# Design review: a helical minibinder for a Rhizobiaceae antitoxin

The site on this Rhizobiaceae antitoxin posed a problem of mixed chemistry. Its helices displayed hydrophobic side chains among acidic and basic ones, and they led into a loop that ended in a run of aspartates. A 90-residue minibinder with three helices had to cover the nonpolar patches while accommodating the charges around them. All structures and binding effects described here were predicted by computation, and none was measured.

Target sequence: MDTVFFSKARAELAGLLDKVNEDASAVEIVRRDKPSAVLMSKEEYESMVETLHLLSSPANASRLLKAKQAIEAGRFSPRHLPDLDDA

Starting binder sequence: ELKKLKKLKKKLKKVKKKLSKKDGKELIKSYKKIKKYLKYGKIAYAFYKKADKNSIDQRIYLAILRLYIQKAKKILKKLKKRIKKAKKKQ

Co-folded model of the target and the binder:
Amino acid sequence: MDTVFFSKARAELAGLLDKVNEDASAVEIVRRDKPSAVLMSKEEYESMVETLHLLSSPANASRLLKAKQAIEAGRFSPRHLPDLDDA
Amino acid sequence: ELKKLKKLKKKLKKVKKKLSKKDGKELIKSYKKIKKYLKYGKIAYAFYKKADKNSIDQRIYLAILRLYIQKAKKILKKLKKRIKKAKKKQ
């Protein structure tokens, strides 16, 4: 995670906002003698919260893991393979 | 999310043009890993499209899609830096 001091972050805030949205990467903002904070896109934050919510249920966590493993292993028949068009 | 997959695929094509077979197996391996994650993302997106609206399955496949997008972005960022460094030595 990239790190930026508060003074630079304040001066370049607009650019940092564009960066975190474009790169989907977080930036740590460090202050002198105060706790640091993380700047991230709203979309990344919401995605993280949703994943935590799904994982809070053992049934949902198991379904998520099994689905991910099946995709990576190719363990699905051609008739179960969805249409992959860009529509 | 689909727009993010398309954007990553375009960025990967630009990186491939800068990548030669002489750039070493580690750079090519990273490129192939990104391509693999984008493939997994497209599969997850297809299942997301077929899932019932507002169902748990729809939410699960969207989460999986987002995971693969994040994995591809991380590796692509590192790959771009490594290619830039390698070209400066030439």

Each candidate was made by changing binder residues in the baseline, the best design up to that point, and was compared with it.

## Ala44Ile/Lys50Tyr/Arg66His

On the binder's second helix, Ala44 grazed target Ile71, and Lys50 grazed target His80 and Pro82. Arg66, on the third, just reached target Ser47. For this variant, the predicted strength of binding shrank, and the baseline stood.

Ile44 settled against target Ile71 and His66 hydrogen-bonded to target Ser47, while Tyr50 found little to touch. However, binder Tyr61 and Tyr68 lost their packing against target Ala67 and Glu72, respectively, so the local gains may have cost the third helix its fit.

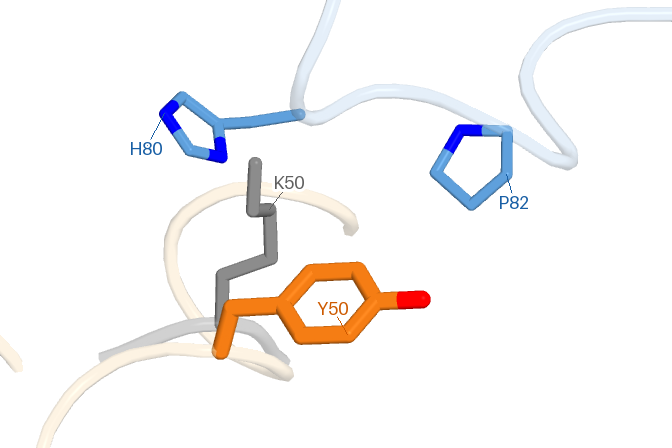
Lys50Tyr near target His80 and Pro82, with the old side chain gray, the new one orange and the target's residues blue. Each close-up shows one of several predicted models, with close polar atoms joined by dashes; the text goes by what most predictions agree on, which may be fewer bonds.

## Asp57Gly/Tyr61Arg

On the third helix, Asp57 formed a salt bridge with target Arg63, and Tyr61 covered target Ala67 and Ile71. This variant lost a great deal of predicted affinity and was discarded.

No reliable bound arrangement emerged, so new contacts could not be read. Plausible causes included the removal of a charge pair, a helix-weakening glycine and a positive charge facing a nonpolar patch.

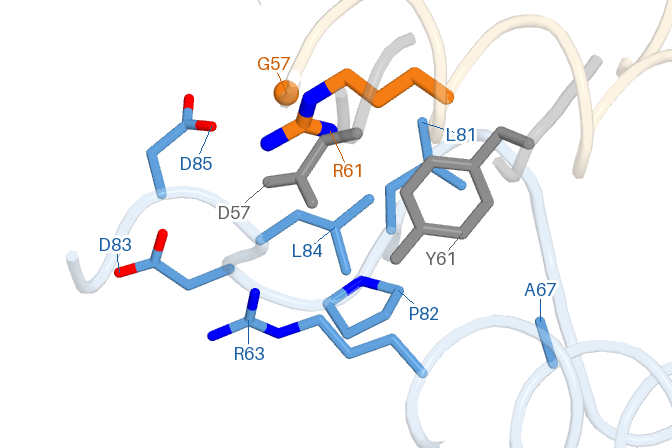
Tyr61Arg and Asp57Gly, shown with target Arg63, Ala67 and Leu81 through Asp85.

## Lys50Asp/Leu67Gln/Lys74Arg

Lys50 lay at the edge of target His80 and Pro82. On the third helix, Leu67 rested against target Lys68, and Lys74 had no steady partner. Given these changes, the binder was predicted to bind better, and the candidate became the baseline.

Asp50 hydrogen-bonded to the backbone of target Arg79, and Gln67 to target Lys68. Arg74 bonded to the backbone of target Ala24 and formed a salt bridge with target Glu44. Contacts with the target's tail also grew, although binder Tyr40 lost a hydrogen bond. Better polar pairing probably helped, but no single change could be credited.

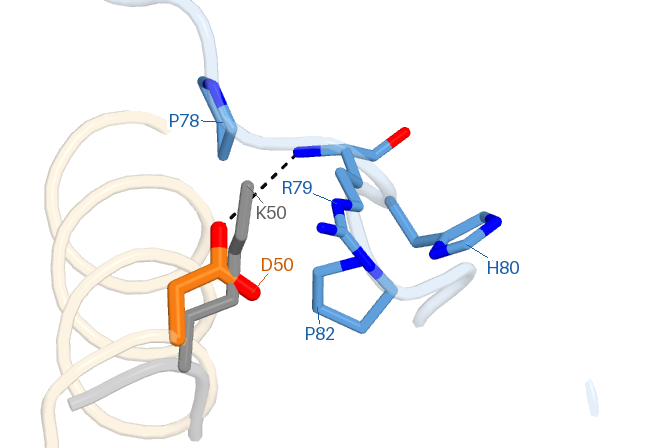
Lys50Asp beside target Pro78, Arg79, His80 and Pro82.

## Phe47Asn/Ile64Leu

Phe47, on the second helix, contacted target Ile71 and Phe76, while Ile64, on the third, sat against target Leu64, Ala67 and Lys68. Under this variant, the modelled interaction was favoured, and both changes were carried forward.

Binder Leu64 kept the same partners, Asn47 only skimmed target Phe76, and binder Gln67 moved its hydrogen bond to target Thr51. The contacts did not readily explain the gain, though leucine's greater preference for helices may have contributed.

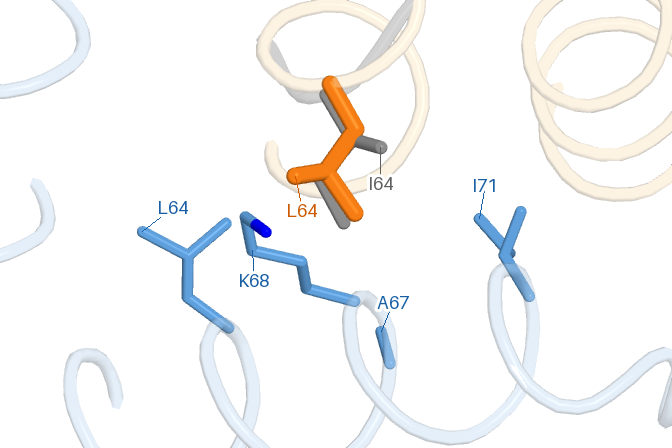
Ile64Leu among target Leu64, Ala67, Lys68 and Ile71.

## Glu1Tyr/Lys11Thr/Ile60Leu

The terminal Glu1 sat near the like charge of target Glu43, and Lys11, on the first helix, paired with target Glu22. Ile60, on the third, nestled among target Leu54, Arg63 and Leu64. Binding was expected to decrease relative to the baseline, which was retained.

Tyr1 removed the repulsion, but Thr11 gave up the salt bridge. Leu60 kept the same neighbours. Either the missing charge pair or leucine's different shape could have been responsible.

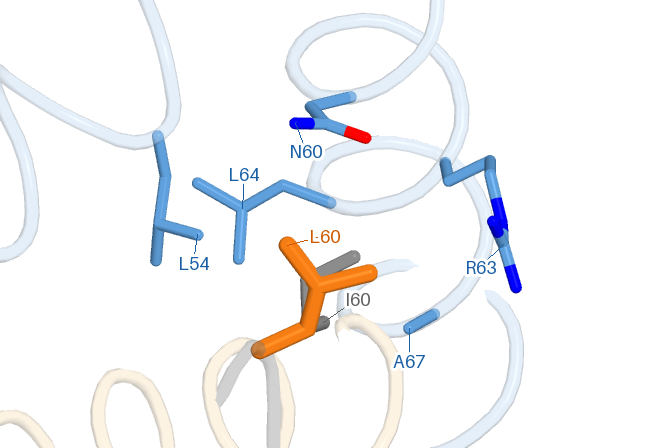
Ile60Leu with target Leu54, Arg63 and Leu64.

## Ile60Leu/Ala63Leu

Ile60 lay against target Leu54, Arg63 and Leu64, and Ala63, a turn along, lightly touched target Thr51 and Leu54. With two leucines, computed binding came out weaker than for the baseline, and neither was kept.

Leu63 reached target Ser47, Glu50, Thr51 and Leu64, but binder Ile56 and Arg59 came away from target Leu54. The added bulk may have displaced the helix. Leu60 again kept its partners, yet its presence in both weaker candidates made it suspect too.

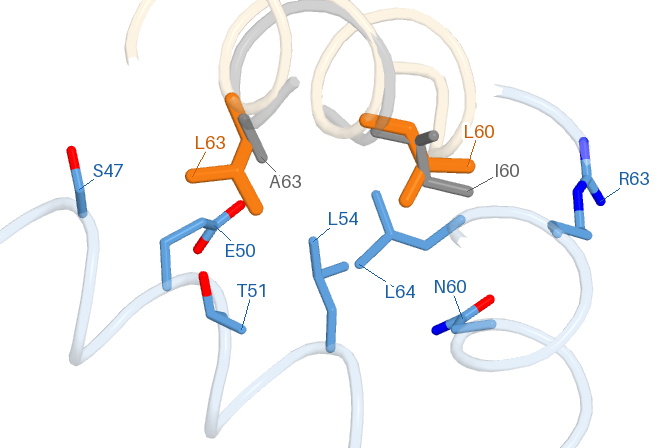
Ile60Leu and Ala63Leu facing target Ser47, Glu50, Thr51, Leu54 and Leu64.

## Lys6Ile/Tyr40Phe/Ala46Ile

Lys6, on the first helix, leaned on target Leu84. On the second, Tyr40 covered target Ile71 and Glu72, and Ala46 brushed target His80 and Leu81. The predicted strength of binding persisted, leaving the baseline in place.

Ile6 and Phe40 held the same partners, and Ile46 remained peripheral. The hydroxyl of binder Tyr40 therefore seemed dispensable in this combination.

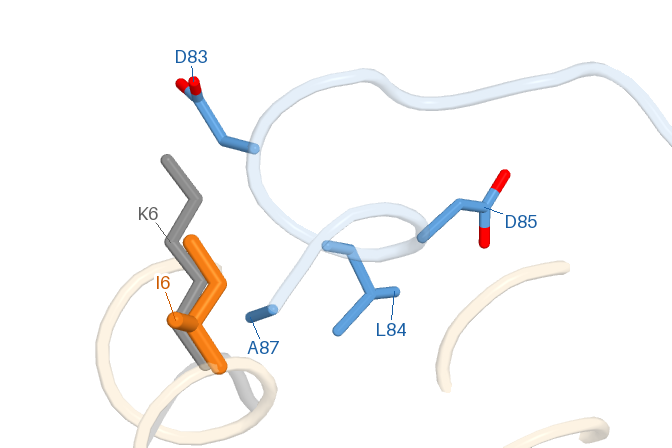
Lys6Ile beside target Asp83, Leu84 and Asp85.

## Arg66Met/Lys77Ala

On the third helix, Arg66 rested on target Ser47, and Lys77 formed a salt bridge with target Asp23. This variant gained predicted affinity and became the baseline.

Met66 lay against target Glu43, and Ala77 still touched target Asp23 without the salt bridge. Binder Glu1 no longer sat close to target Glu43. That relief may have helped, but the contacts did not clearly explain a gain from removing two positive charges near acidic residues.

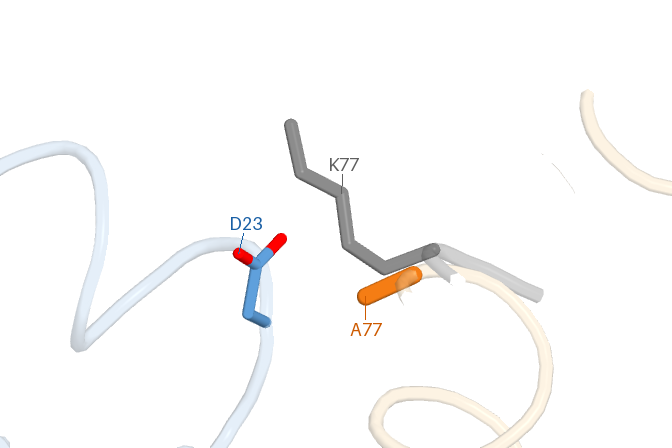
Lys77Ala next to target Asp23.

## Lys18Glu/Asn47Glu/Lys89Ala

Lys18 and Lys89, on the first and third helices, had no lasting target contact, and Asn47 skimmed target Phe76. Given these changes, the binder was predicted to bind about as before, and they were not adopted.

Glu47 contacted target Phe76 and formed a salt bridge with target Arg79, while the other two positions stayed unengaged. The new pair may have repaid little more than the cost of shedding water.

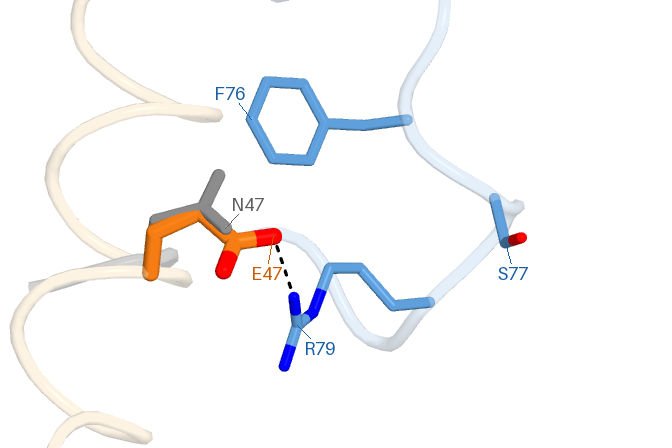
Asn47Glu with target Phe76, Ser77 and Arg79.

## Arg59Asn/Gln70Ala

On the third helix, Arg59 paired with target Glu50 and lay along target Leu54, while Gln70 contacted target Ala24 and Glu44. Under this variant, the modelled interaction was disfavoured, so the baseline stood.

Both shorter side chains scarcely reached their partners, and binder Gln67 lost its bond to target Thr51. Lost reach, including the arginine's salt bridge, was the likely cause.

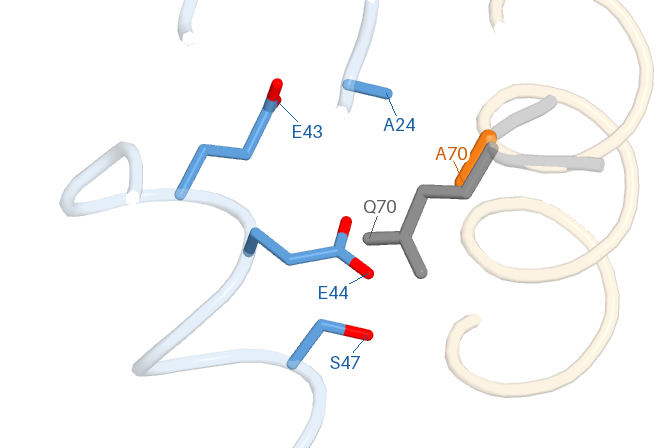
Gln70Ala near target Ala24, Glu43, Glu44 and Ser47.

## Ile43Glu/Gln70Leu

Ile43, on the second helix, touched target Ile71 and Phe76, and Gln70 touched target Ala24 and Glu44. Binding was expected to stay level with the baseline, which was retained.

Binder Glu43 kept both hydrophobic partners and added target Leu81, perhaps through its methylene groups. Leu70 lay against target Glu43 and Glu44. Tolerance at position 70 suggested that Arg59 had mattered more in the preceding candidate.

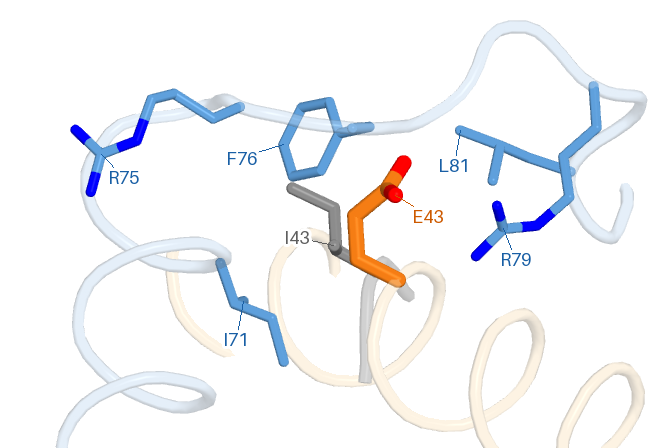
Ile43Glu among target Ile71, Phe76 and Leu81.

## Lys42Ser/Ala46Gly/Gln70Leu

Lys42, on the second helix, lay across target Pro82 and Leu84. Ala46 brushed target His80 and Leu81, and Gln70 met target Ala24 and Glu44. With these changes, computed binding came out about equal to the baseline, and none was kept.

Ser42 lost contact, Gly46 grazed target Arg79, and Leu70 again met target Glu43 and Glu44. Several first-helix contacts with the target's tail also disappeared, suggesting that this packing contributed little.

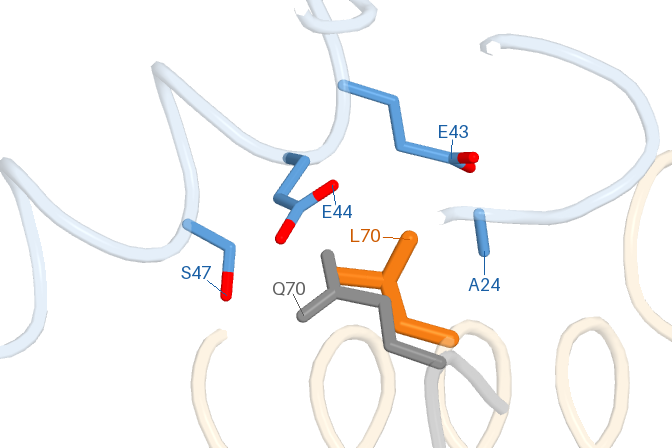
Gln70Leu near target Ala24, Glu43, Glu44 and Ser47.

## Ile43Glu/Ala46Gly

Ile43 sat against target Ile71 and Phe76, with Ala46 at the margin of target His80 and Leu81. For this variant, predicted binding strength held steady, and the baseline remained.

Binder Glu43 retained only target Ile71, and Gly46 just reached target Leu81. Contact between position 43 and target Phe76 thus appeared optional.

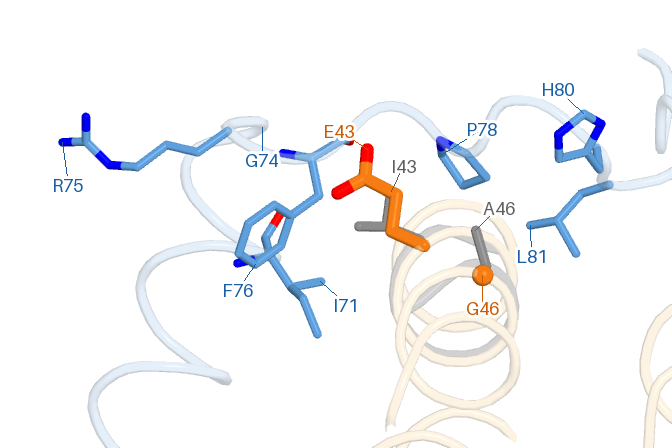
Ile43Glu and Ala46Gly with target Ile71, Phe76, His80 and Leu81.

## Ile43Val/Leu64Tyr

Ile43 contacted target Ile71 and Phe76, while binder Leu64 fitted against target Leu64, Ala67 and Lys68. This variant lost predicted affinity and was set aside.

Val43 kept its partners and added target Gly74. Tyr64 extended to target Ile71 and hydrogen-bonded to the backbone of target Leu64, but binder Tyr68 lost its bond to target Glu72. The ring may have been too large to let its neighbours sit as before.

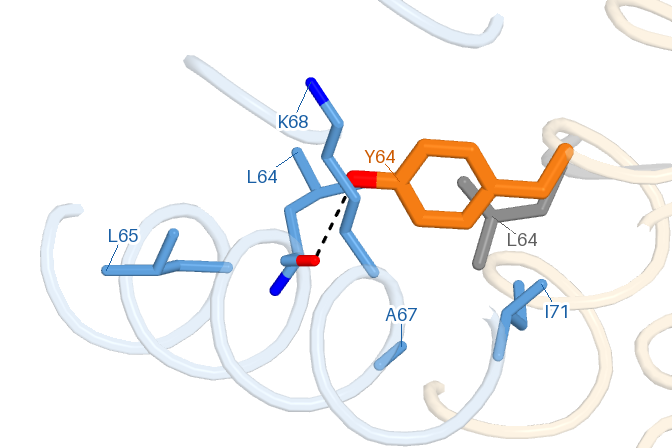
Leu64Tyr among target Leu64, Ala67, Lys68 and Ile71.

## Lys42Ser/Ile43Glu/Lys49Ile

Along the second helix, Lys42 touched target Pro82 and Leu84, Ile43 touched target Ile71 and Phe76, and Lys49 had no steady partner. Given these changes, the binder was expected to bind much the same, and the baseline stood.

Ser42 only grazed the target's tail, binder Glu43 held target Ile71, and Ile49 stayed unengaged. Thinner packing on the tail again seemed to cost little.

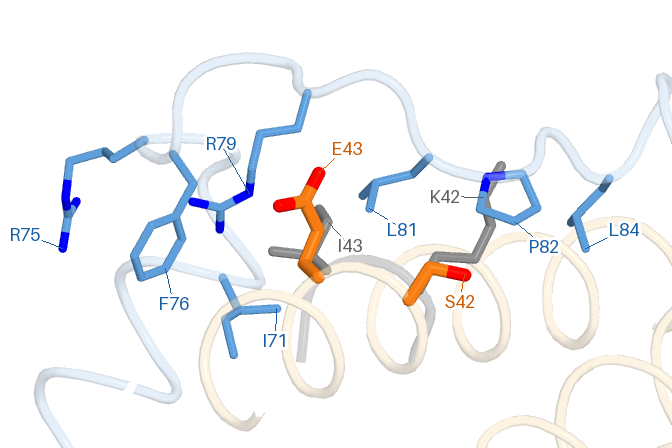
Ile43Glu and Lys42Ser with target Ile71, Phe76, Pro82 and Leu84.

## Ile43Glu/Lys49Ile

Ile43, against target Ile71 and Phe76, and the unengaged Lys49 were changed with Lys42 left in place. The modelled interaction was essentially unaffected, and the pair was not carried forward.

Binder Glu43 again held target Ile71, and Ile49 found no partner. Hydrogen bonds to target Arg79 appeared elsewhere as tail contacts shifted. Comparison with the preceding candidate implied that lysine and serine served about equally at position 42.

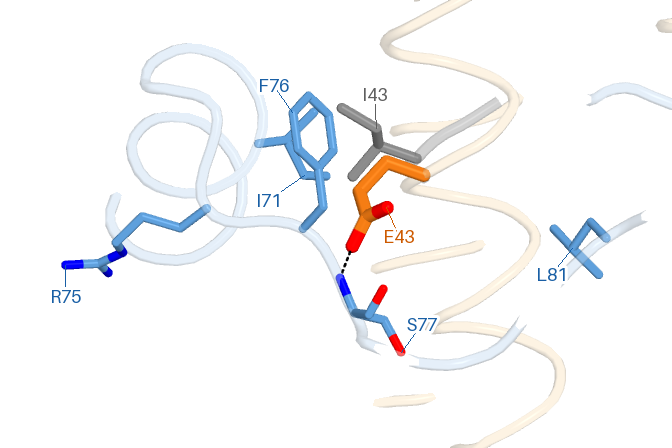
Ile43Glu near target Ile71, Arg75, Phe76 and Leu81.

## Ala46Val/Gln70Ser

Ala46 lightly touched target His80 and Leu81, and Gln70 rested on target Ala24 and Glu44. Binding was expected to remain level with the baseline, which was kept.

Val46 made firmer contact with target Leu81, and Ser70 hydrogen-bonded to target Glu44. These may have offset the lost glutamine packing, or neither position mattered much.

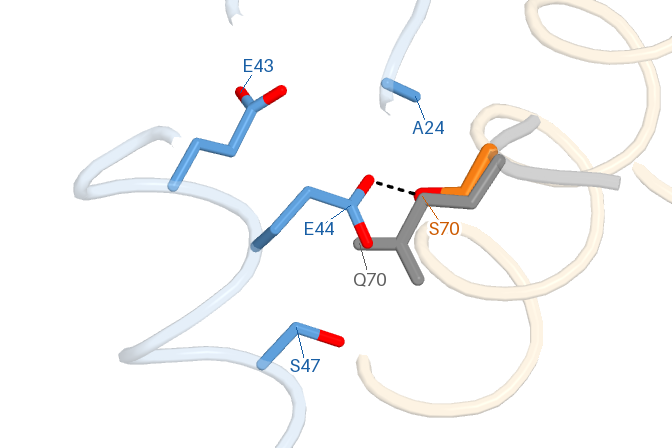
Gln70Ser near target Ala24, Glu43, Glu44 and Ser47.

## Lys4Arg/Lys13Arg/Lys73Tyr

On the first helix, Lys4 paired with target Glu43, and Lys13 just reached target Asp85. Lys73, on the third, hydrogen-bonded to the backbone of target Asn21 and touched target Ala24. With these changes, computed binding came out weaker, and the baseline stood.

Arg4 preserved the salt bridge, Arg13 made no steady contact, and Tyr73 only skimmed target Glu22 through Ala24. Losing the backbone bond and a positive charge beside acidic residues was the likeliest cause, though it was not isolated.

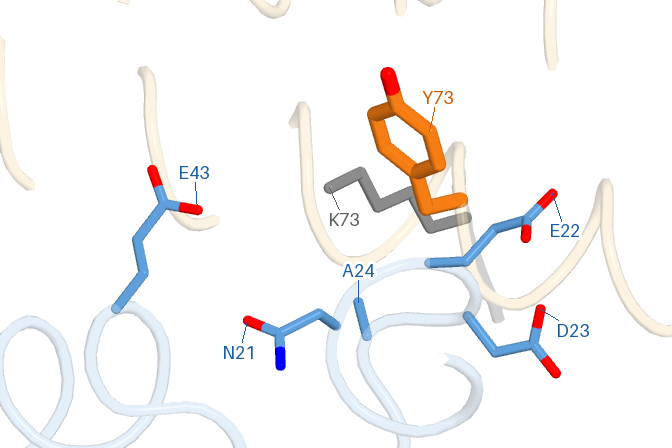
Lys73Tyr beside target Asn21, Glu22, Asp23 and Ala24.

## Leu2Tyr/Ile43Ala/Leu64Phe

Leu2, on the first helix, touched target Pro82, and Ile43 touched target Ile71 and Phe76. Binder Leu64 sat against target Leu64, Ala67 and Lys68. For this variant, the predicted strength of binding shrank sharply, and it was discarded.

Tyr2 lost contact, Ala43 kept only target Ile71, and other tail contacts fell away. Phe64 extended to target Ile71, as tyrosine had. Crowding by a ring at position 64 fitted both results, perhaps compounded here by the other losses.

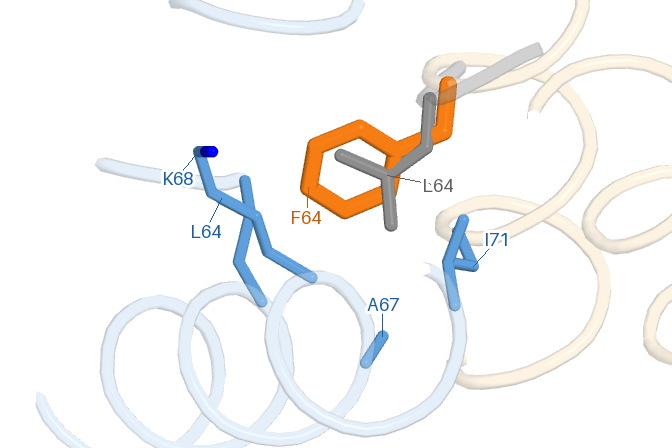
Leu64Phe among target Leu64, Ala67, Lys68 and Ile71.

## The resulting design

The best design carried Phe47Asn/Lys50Asp/Ile64Leu/Arg66Met/Leu67Gln/Lys74Arg/Lys77Ala. It was predicted to bind far better than the start, with a confidently modelled interface.

Final binder sequence: ELKKLKKLKKKLKKVKKKLSKKDGKELIKSYKKIKKYLKYGKIAYANYKDADKNSIDQRIYLALLMQYIQKAKRILAKLKKRIKKAKKKQ

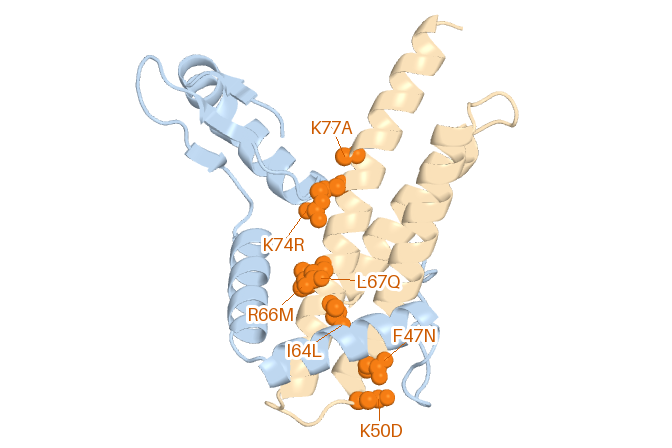
The whole final complex, with the target pale blue, the binder pale orange and side chains that differ from the start as orange spheres.

## What this target wants from a binder

The predictions favoured a closely fitted third helix along target Leu54, Leu64, Ala67 and Ile71. That meant isoleucine at binder position 60, tyrosine at 61 and 68, a small residue at 63 and leucine at 64.

Around this core, they favoured polar side chains able to reach a partner: binder Asp50 for target Arg79, Asp57 for target Arg63, Arg59 for target Glu50, Gln67 for target Thr51, Lys73 for the backbone of target Asn21, and Arg74 for target Glu44. Binder Met66 and Ala77 were favoured together, while positions 42, 43, 46, 49 and 70 tolerated varied chemistry.

The predictions argued against aromatic rings at binder positions 64 and 73, paired leucines at 60 and 63, shortening Arg59, and replacing Asp57 and Tyr61 together. Because the changes came in groups, each single-position preference remained an inference. New contacts often failed to improve predicted binding when established ones along the third helix were lost.